# Fitting a nanobody to a sulfotransferase surface

The surface in question belongs to a sulfotransferase domain-containing protein from Pseudomonadota. It combines a helical face, a strand edge and several loops, where aromatic side chains lie among charged ones.

Target: MKIDSVKIFGERHTGTNALNLFLRENFELKFKYYEFLGWKHRLAPEKVEWMKHDTNNVLFIFLFRNPYTWLNSMYKEPYYHHYLKINDRSFEEFIKFSIEDYENSICLWNLKNDSYLRMSKEVKYSLNIRIEDFRLDQSKIHALIAEIMGIESAEFIAFTNYVNGRGIEITKDIDKSLTIPELTNSEINYINSFLSRSIMKEIGYDFL

Starting nanobody: EVQLVESGGGLVQAGGSLRLSCVASGITLRGGLLAWYRQPPGNERDWVATIFGSITYYADSVKGRFTVSRDNAKNTLYLQMNSLEPEDTATYYCWDDDPDIWGQGTLVTVSS

Structure prediction before any mutation:
């Protein structure tokens, strides 16, 4: 069976834009956007919803990010949530603040990623990628995708032009943004009290 | 407040041209993923075109006739529609993928 299209799901700040551009440079794929199963940053659709669509030739790629760096990234780049006045608050206040009807951003991280993990096990073709691994070894990610697509001889083109959701280049800052920030014991205790142990284990992230 | 406002719709004869504009406020459109959708009368909303950085992508029904573009200085997304056909009659919406926001739409009517 031939894969001819791709749909990416992942929460904001997980590198979905960089992955999109990497795939465009390396593979001949039709990209599915909002018209196919909705927004890339939504909770993944349940089986009753996505089964209404033809998914047989679609590779689903799910992006994940370390929750500590993700929380810091959300705090530093809150442009979509200016109504929450995140820039006026400390990081400790931010992690406790209710967001998008979630109790806090950690709960948002848990529920989004749980939905991606569940869908990834149910669809015909899927690949789970951590942004950290994409940054570390793109040739390995490329080889996995080529194998799934059944491509015997695929030229690898490294992607170095990282951009955020507003199209702003962050290439020089990406390694710093993926480094776990210095957090207080109070912040760590709060974050860890909400993080799902099963989700952390399944994606392969360690607690601080 | 983040808003997208479409304009440029109207009545046009078949074979004619229109340019739609989508002006953003409260957010910068720069290199983000943006799209045009349309909703024909009595039908569901259909994808028309996407722009992401310099990359553009079109529905088969409009390929070669429509061109999506962005003017960063004016914070505006455009849709140039040429060789219009009656089946292009719809309310046209612009959409910003991040933060998942829609404009209110602009009506295009193509008469034969």
């Amino acid at each position: 069976m031939k894969i001819d299209s791709v749909k990416i799901f992942g929460e904001r700040h997980t590198g979905t834009n960089a992955l999109n551009l990497f795939l465009r440079e390396n593979f001949e794929l039709k990209f599915k956007y909002y018209e196919f199963l909705g927004w890339k940053h939504r909770l993944a659709p349940e089986k009753v919803e996505w089964m209404k669509h033809d998914t047989n030739n679609v590779l689903f790629i799910f992006l994940f990010r370390n929750p500590y760096t993700w929380l810091n990234s959300m705090y530093k780049e809150p442009y979509y949530h200016h109504y929450l006045k995140i820039n006026d608050r400390s990081f400790e206040e931010f992690i406790k603040f209710s967001i998008e009807d979630y109790e806090n951003s950690i709960c948002l991280w848990n529920l989004k990623n749980d939905s991606y993990l569940r869908m990834s096990k149910e669809v015909k073709y899927s690949l789970n990628i951590r942004i950290e691994d994409f940054r570390l070894d793109q040739s390995k990610i490329h080889a996995l995708i080529a194998e799934i697509m059944g491509i015997e001889s695929a030229e690898f083109i490294a992607f170095t032009n990282y951009v955020n959701g507003r199209g702003i280049e962050i290439t020089k800052d990406i390694d710093k943004s993926l480094t776990i920030p210095e957090l207080t014991n109070s912040e760590i205790n709060y974050i860890n009290s909400f993080l799902s142990r099963s989700i952390m284990k399944e994606i392969g992230y360690d607690f601080l | 407040e983040v808003q997208l406002v479409e304009s440029g719709g109207g009545l046009v004869q078949a074979g004619g041209s229109l340019r739609l504009s989508c002006v953003a406020s409260g957010i910068t459109l720069r290199g983000g993923l943006l799209a045009w959708y349309r909703q024909p009368p009595g039908n569901e909303r259909d994808w028309v075109a996407t722009i992401f950085g310099s990359i553009t992508y079109y529905a088969d029904s409009v390929k070669g006739r429509f061109t999506v573009s962005r003017d960063n200085a004016k914070n505006t997304l455009y849709l140039q529609m040429n060789s219009l056909e009656p089946e292009d009659t719809a309310t046209y919406y612009c959409w910003d993928d991040d933060p998942d926001i829609w404009g209110q739409g602009t009506l295009v009517t193509v008469s034969s």

All structures and binding outcomes here are computed, with nothing measured at the bench. Each candidate mutates the template, meaning the best binder so far. Numbering runs sequentially along each chain, without an antibody scheme.

## CDR1 and CDR2

Problem: The starting nanobody has no reliable pose, so L33 in CDR1 and Y57 in CDR2 have no known partners. In which direction does L33I+Y57F push binding?

Solution: Nowhere; predicted binding stays about the same. Reshaping the leucine and removing the tyrosine's hydroxyl are conservative changes, and the pose remains unresolved.

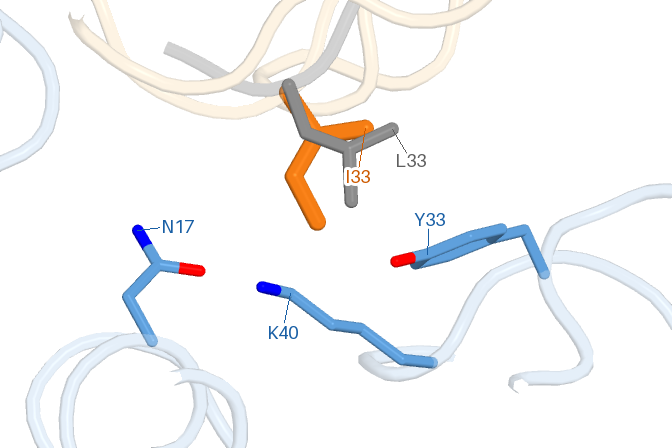
L33I near target N17, Y33 and K40, with the old side chain gray, the new one orange and target residues blue. Throughout, dashed lines are the polar contacts of just the one model drawn; the text follows the consensus of the predictions, so the two can differ.

Problem: Binder R30, in CDR1, also has no dependable contacts. Would you expect R30A to destabilise the complex?

Solution: No, its stability likely stays the same. The alanine finds no consistent partner, and the arginine's charge seems to have contributed little.

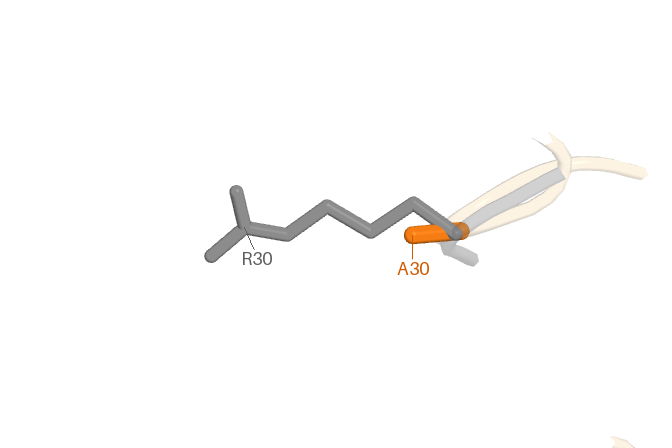
R30A, with the old binder laid onto the new pose and no target residue close enough to draw.

Problem: Binder F52 in CDR2 and D100 in CDR3 are equally hard to place. What consequence does F52Y+D100A have for binding?

Solution: Predicted binding weakens. The pose is still uncertain, so contacts cannot explain the loss. The starting sequence remains the template.

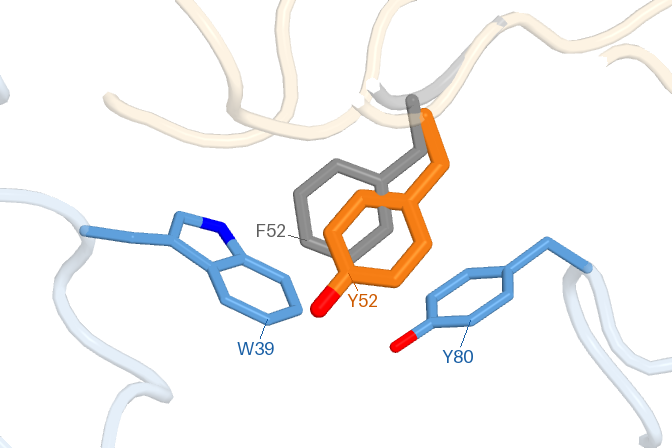
F52Y near target W39 and Y80, with the old binder laid onto the new pose.

Problem: Back at binder L33 and Y57, still without known partners, which way does L33W+Y57L push binding?

Solution: Upward in the prediction, making this the template. Binder W33 lies against target N17, N20 and Y33, while binder L57 meets target R24. The broad indole may anchor the nanobody on the helix, and leucine can suit arginine's hydrocarbon stem, but their contributions cannot be separated.

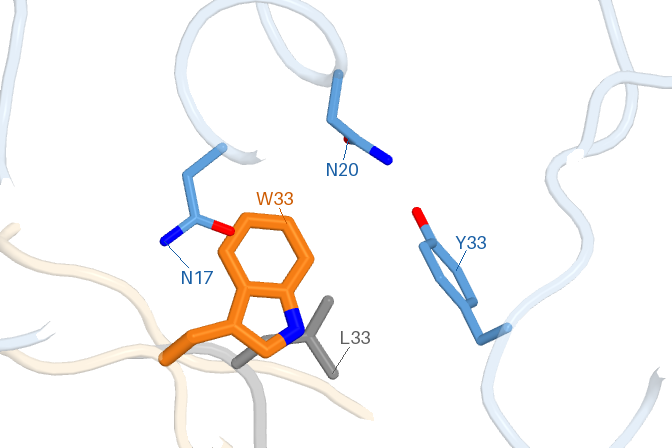
L33W beside target N17, N20 and Y33.

## Along the target's strand edge

Problem: Binder G53, in CDR2, has no lasting contact with the target. Would you expect G53A to destabilise the complex?

Solution: No, stability is likely unchanged. The new methyl reaches target I168, apparently too small an addition to matter, and the template keeps glycine.

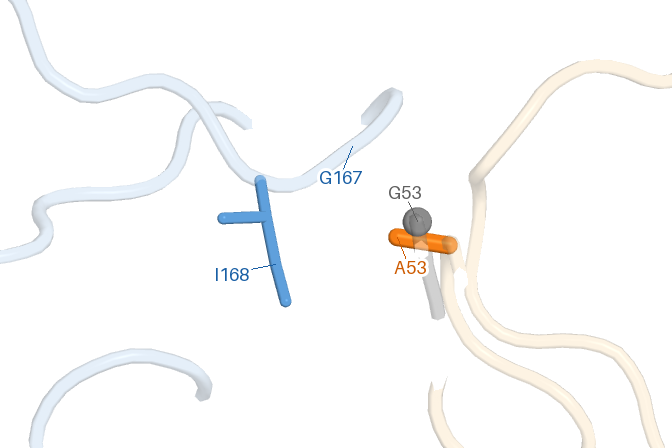
G53A beside target G167 and I168.

Problem: In CDR1, binder G32 makes a backbone-to-backbone hydrogen bond with target R166. What does G32L do to binding?

Solution: Essentially nothing, according to the model. The pose shifts, the bond disappears and the leucine only grazes target Y79. Binder F52 trades target V163 for Y162, so the rearrangement may offset the loss. The template stands.

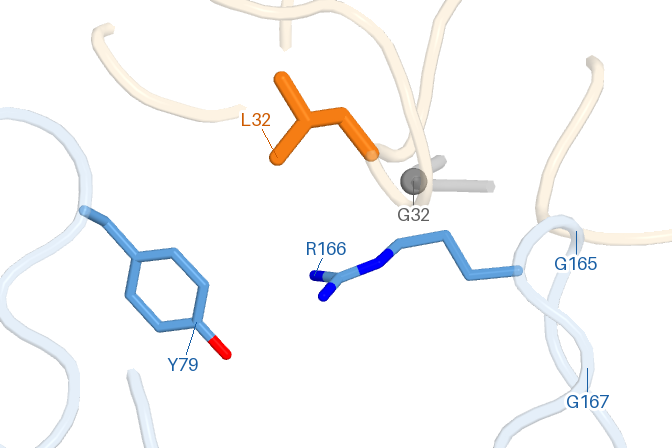
G32L among target Y79, G165, R166 and G167.

Problem: Besides that bond from G32, the template has F52 nestled against target N17, L21, V163 and G167. In which direction does G32I+F52S push binding?

Solution: Downward, the model says. In a shifted pose, binder I32 brushes target G165 and binder S52 hydrogen-bonds to target Y162. Since leucine is tolerated at 32, lost hydrophobic contact at 52 is a plausible cause, though branched isoleucine could also contribute.

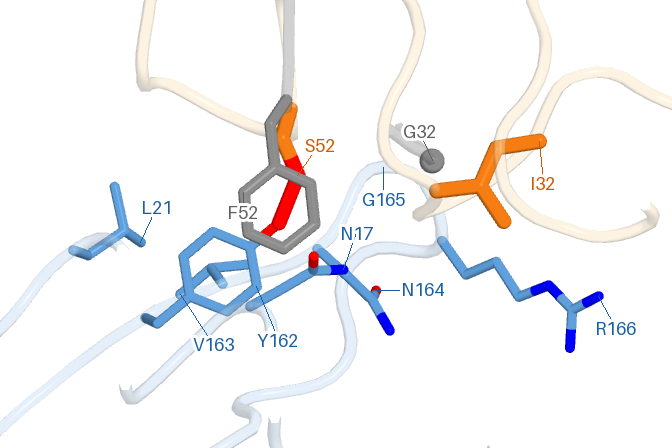
G32I+F52S, with target N17, L21 and Y162 through R166.

## CDR3 and the helical face

Problem: Binder G31, in CDR1, skims target R166 and G167. D97, in CDR3, hydrogen-bonds to target W39, including through the backbone, and forms a salt bridge with target K40. Would you expect G31Y+D97Y to destabilise the complex?

Solution: Yes, likely by a large margin, and the pose becomes unreliable. Tyrosine cannot replace aspartate's charge pairing, and a ring at 31 may crowd the interface. Either could be responsible.

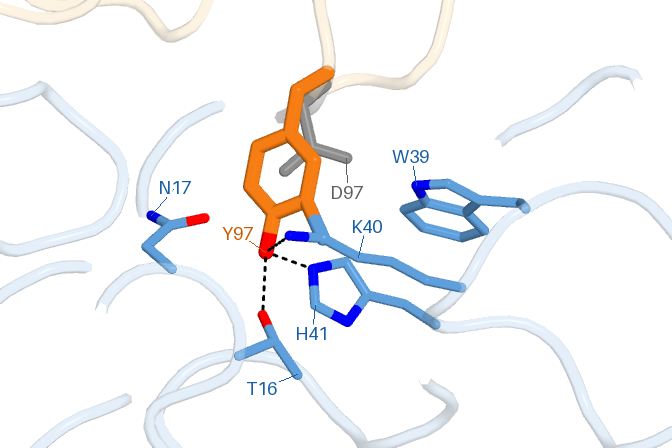
D97Y near target N17, W39, K40 and H41.

Problem: Binder F52 still rests on target N17, L21, V163 and G167, while P99 in CDR3 has only a glancing contact with target H81. What consequence does F52L+P99N have?

Solution: Predicted binding becomes much stronger, and both mutations enter the template. The pose shifts, with binder L52 on target N17 and L21. Binder N99 settles against target Y80 and hydrogen-bonds to its backbone. Asparagine offers hydrogen-bond donors that proline lacks, and leucine may fit the helix more easily, but neither is tested alone.

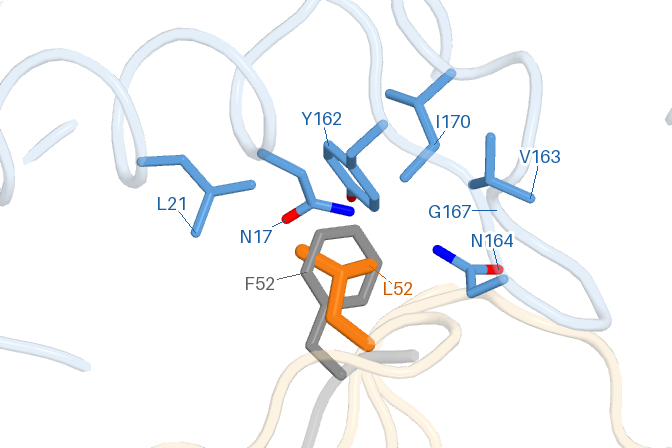
F52L among target N17, L21, Y162 and V163.

Problem: Binder I55, in CDR2, leans on target L21 and Y162. Which way does I55K push binding?

Solution: Downward in the prediction. Lysine keeps the contact with target L21 but loses Y162. Binder R30, L52 and S54 gain contacts with target Y79, Y162 and V163, respectively, without making up the difference. A charged side chain probably suits this hydrophobic patch poorly.

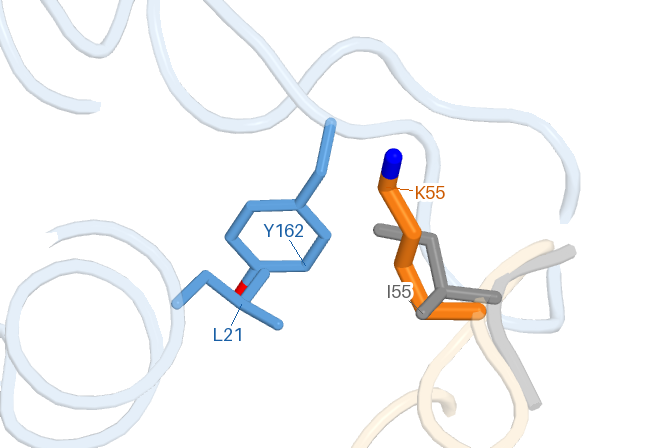
I55K beside target L21 and Y162.

## Around target Y79 and Y80

Problem: Binder G53 now lightly touches target N164 and G167, and D98 in CDR3 sits against target Y79. Would you expect G53Q+D98F to destabilise the complex?

Solution: Yes, it is likely destabilised. Binder Q53 reaches target V163. Binder F98 contacts target R12, Y79, G165 and R166, adding a backbone hydrogen bond to R12, and binder N99 gains one to target H81. These gains do not explain the decline, although removing an acid near arginines could be costly.

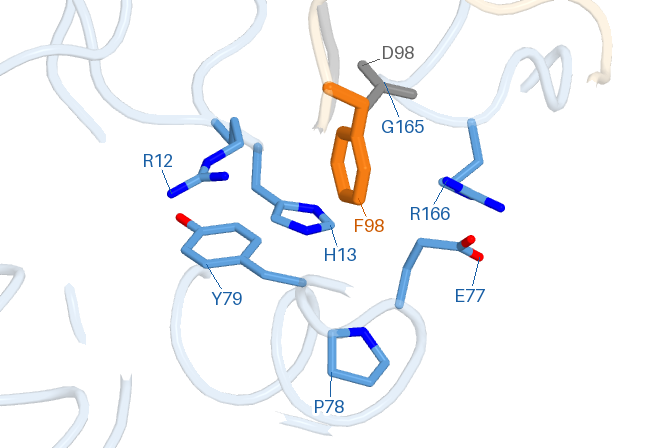
D98F among target R12, Y79, G165 and R166.

Problem: Binder L57 rests on target R24, while binder N99 holds target Y80 by packing and a hydrogen bond to its backbone. What consequence does L57D+N99Q have?

Solution: Modelled binding weakens, even though binder D57 gains a salt bridge with target R24 and a hydrogen bond to target Y33. Binder Q99 moves to target Y79, which binder D98 lets go. Glutamine may be too long to keep the Y80 bond, and aspartate may pay a price for shedding water.

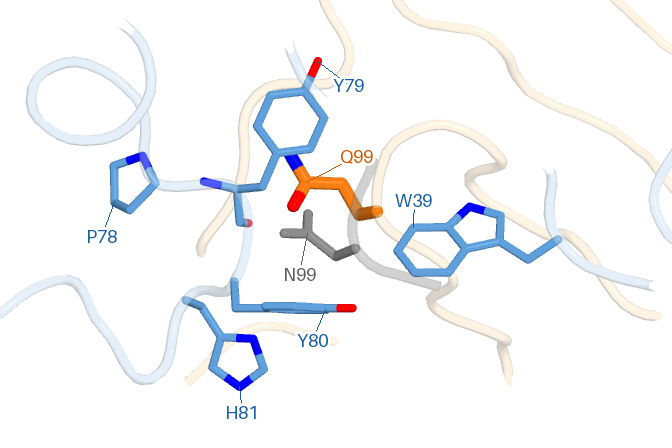
N99Q near target Y79, Y80 and H81.

Problem: With the template's L57 and N99 making those same contacts, in which direction does L57F+N99T push binding?

Solution: Sharply downward in the model. Binder F57 stays on target R24 and binder T99 on target Y80, but the hydrogen bond is missing, and binder V2 leaves Y80. Both replacements for N99 lose that bond, suggesting asparagine's geometry matters, although both come with a change at 57.

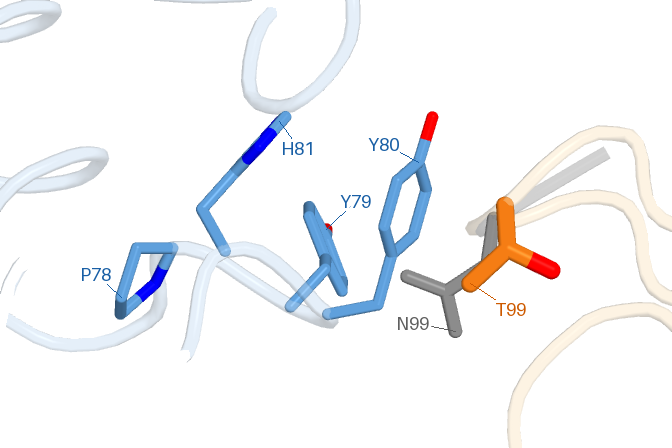
N99T near target Y79, Y80 and H81.

Problem: Binder I27, in CDR1, also contacts target Y80, and binder L52 lies on target N17 and L21. Would you expect I27G+L52F to destabilise the complex?

Solution: Yes, the predicted loss is large. Binder G27 has no stable contact, and binder F52 leaves target N17 to sit on L21, Y162 and N164. This is consistent with leucine fitting better at 52, but glycine at 27 could also loosen CDR1.

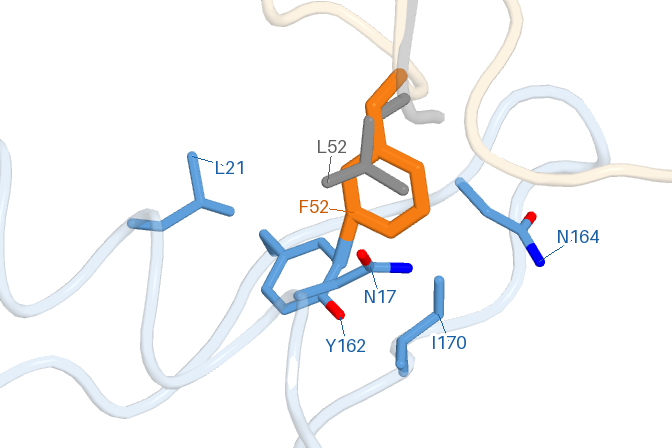
L52F among target N17, L21, Y162 and N164.

## Beside target W39 and V163

Problem: Binder D100, in CDR3, presses against target W39. What consequence does D100G have for binding?

Solution: Predicted binding strengthens, and this becomes the template. Glycine only skims target W39. The pose shifts, bringing binder L52 onto target V163 while binder V2 and I27 leave target Y80. Removing the side chain or freeing the backbone may let CDR3 settle better. The earlier D100A, paired with F52Y in an uncertain pose, cannot distinguish these ideas.

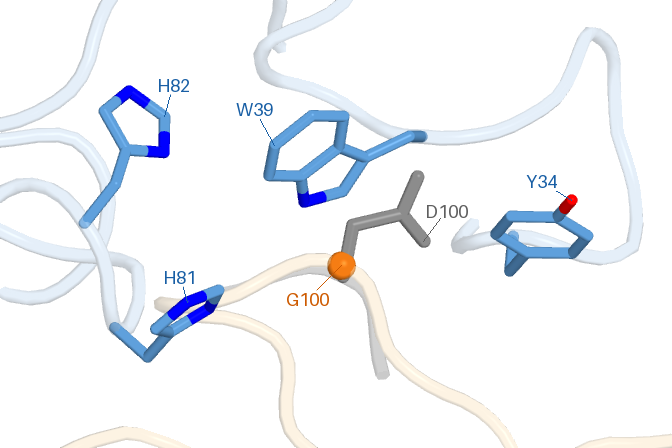
D100G near target Y34, W39 and H81.

Problem: In this template, binder G53 just reaches target V163 and G167. Which way does G53A push binding?

Solution: Nowhere; the prediction stays about level. Alanine takes over target V163 from binder L52. Binder D97, D98 and I101 gain contacts with target K40, N17 and Y80, respectively, to no clear benefit, so glycine stays.

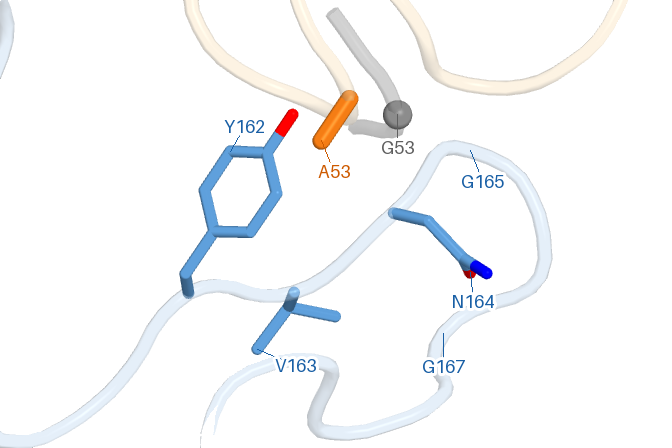
G53A beside target Y162, V163 and G167.

## What this surface asks of a binder

The best design carries L33W+F52L+Y57L+P99N+D100G. It has a confidently modelled interface and is predicted to bind far better than the start.

Final nanobody: EVQLVESGGGLVQAGGSLRLSCVASGITLRGGWLAWYRQPPGNERDWVATILGSITLYADSVKGRFTVSRDNAKNTLYLQMNSLEPEDTATYYCWDDDNGIWGQGTLVTVSS

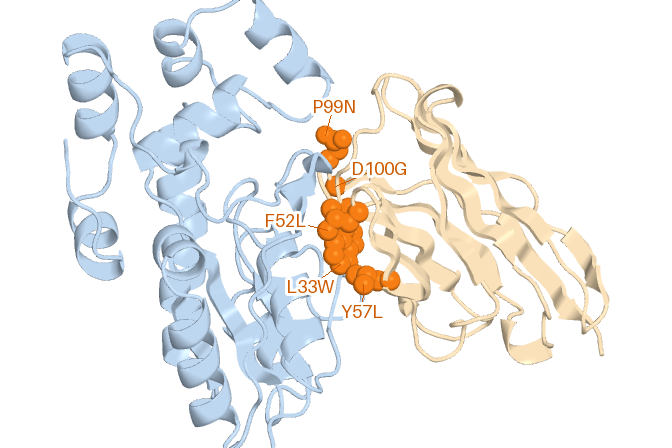
The final complex, with the target pale blue, the binder pale orange and the mutated side chains as orange spheres.

On the helical face, the predictions favor hydrophobic side chains: a broad ring at binder 33 against target N17, N20 and Y33, and aliphatic residues at 52, 55 and 57 around target L21. Binder S54 adds hydrogen bonds to target E169, while framework Y37, W47 and W102 cover target Y33 and Y34.

In CDR3, they favor W95 against target Y34 and W39, aspartate at 97 for target W39 and K40, aspartate at 98 beside target Y79, asparagine at 99 for the backbone of target Y80, and glycine at 100. Only the preferences for glycine at 100 and isoleucine over lysine at 55 come from single mutations; the others rest on pairs or modelled contacts.

The predictions argue against lysine at 55 and, less certainly, against serine or an aromatic at 52, rings at 97 or 98, and replacing N99. Extra contacts alone, even a new salt bridge, do not guarantee better predicted binding.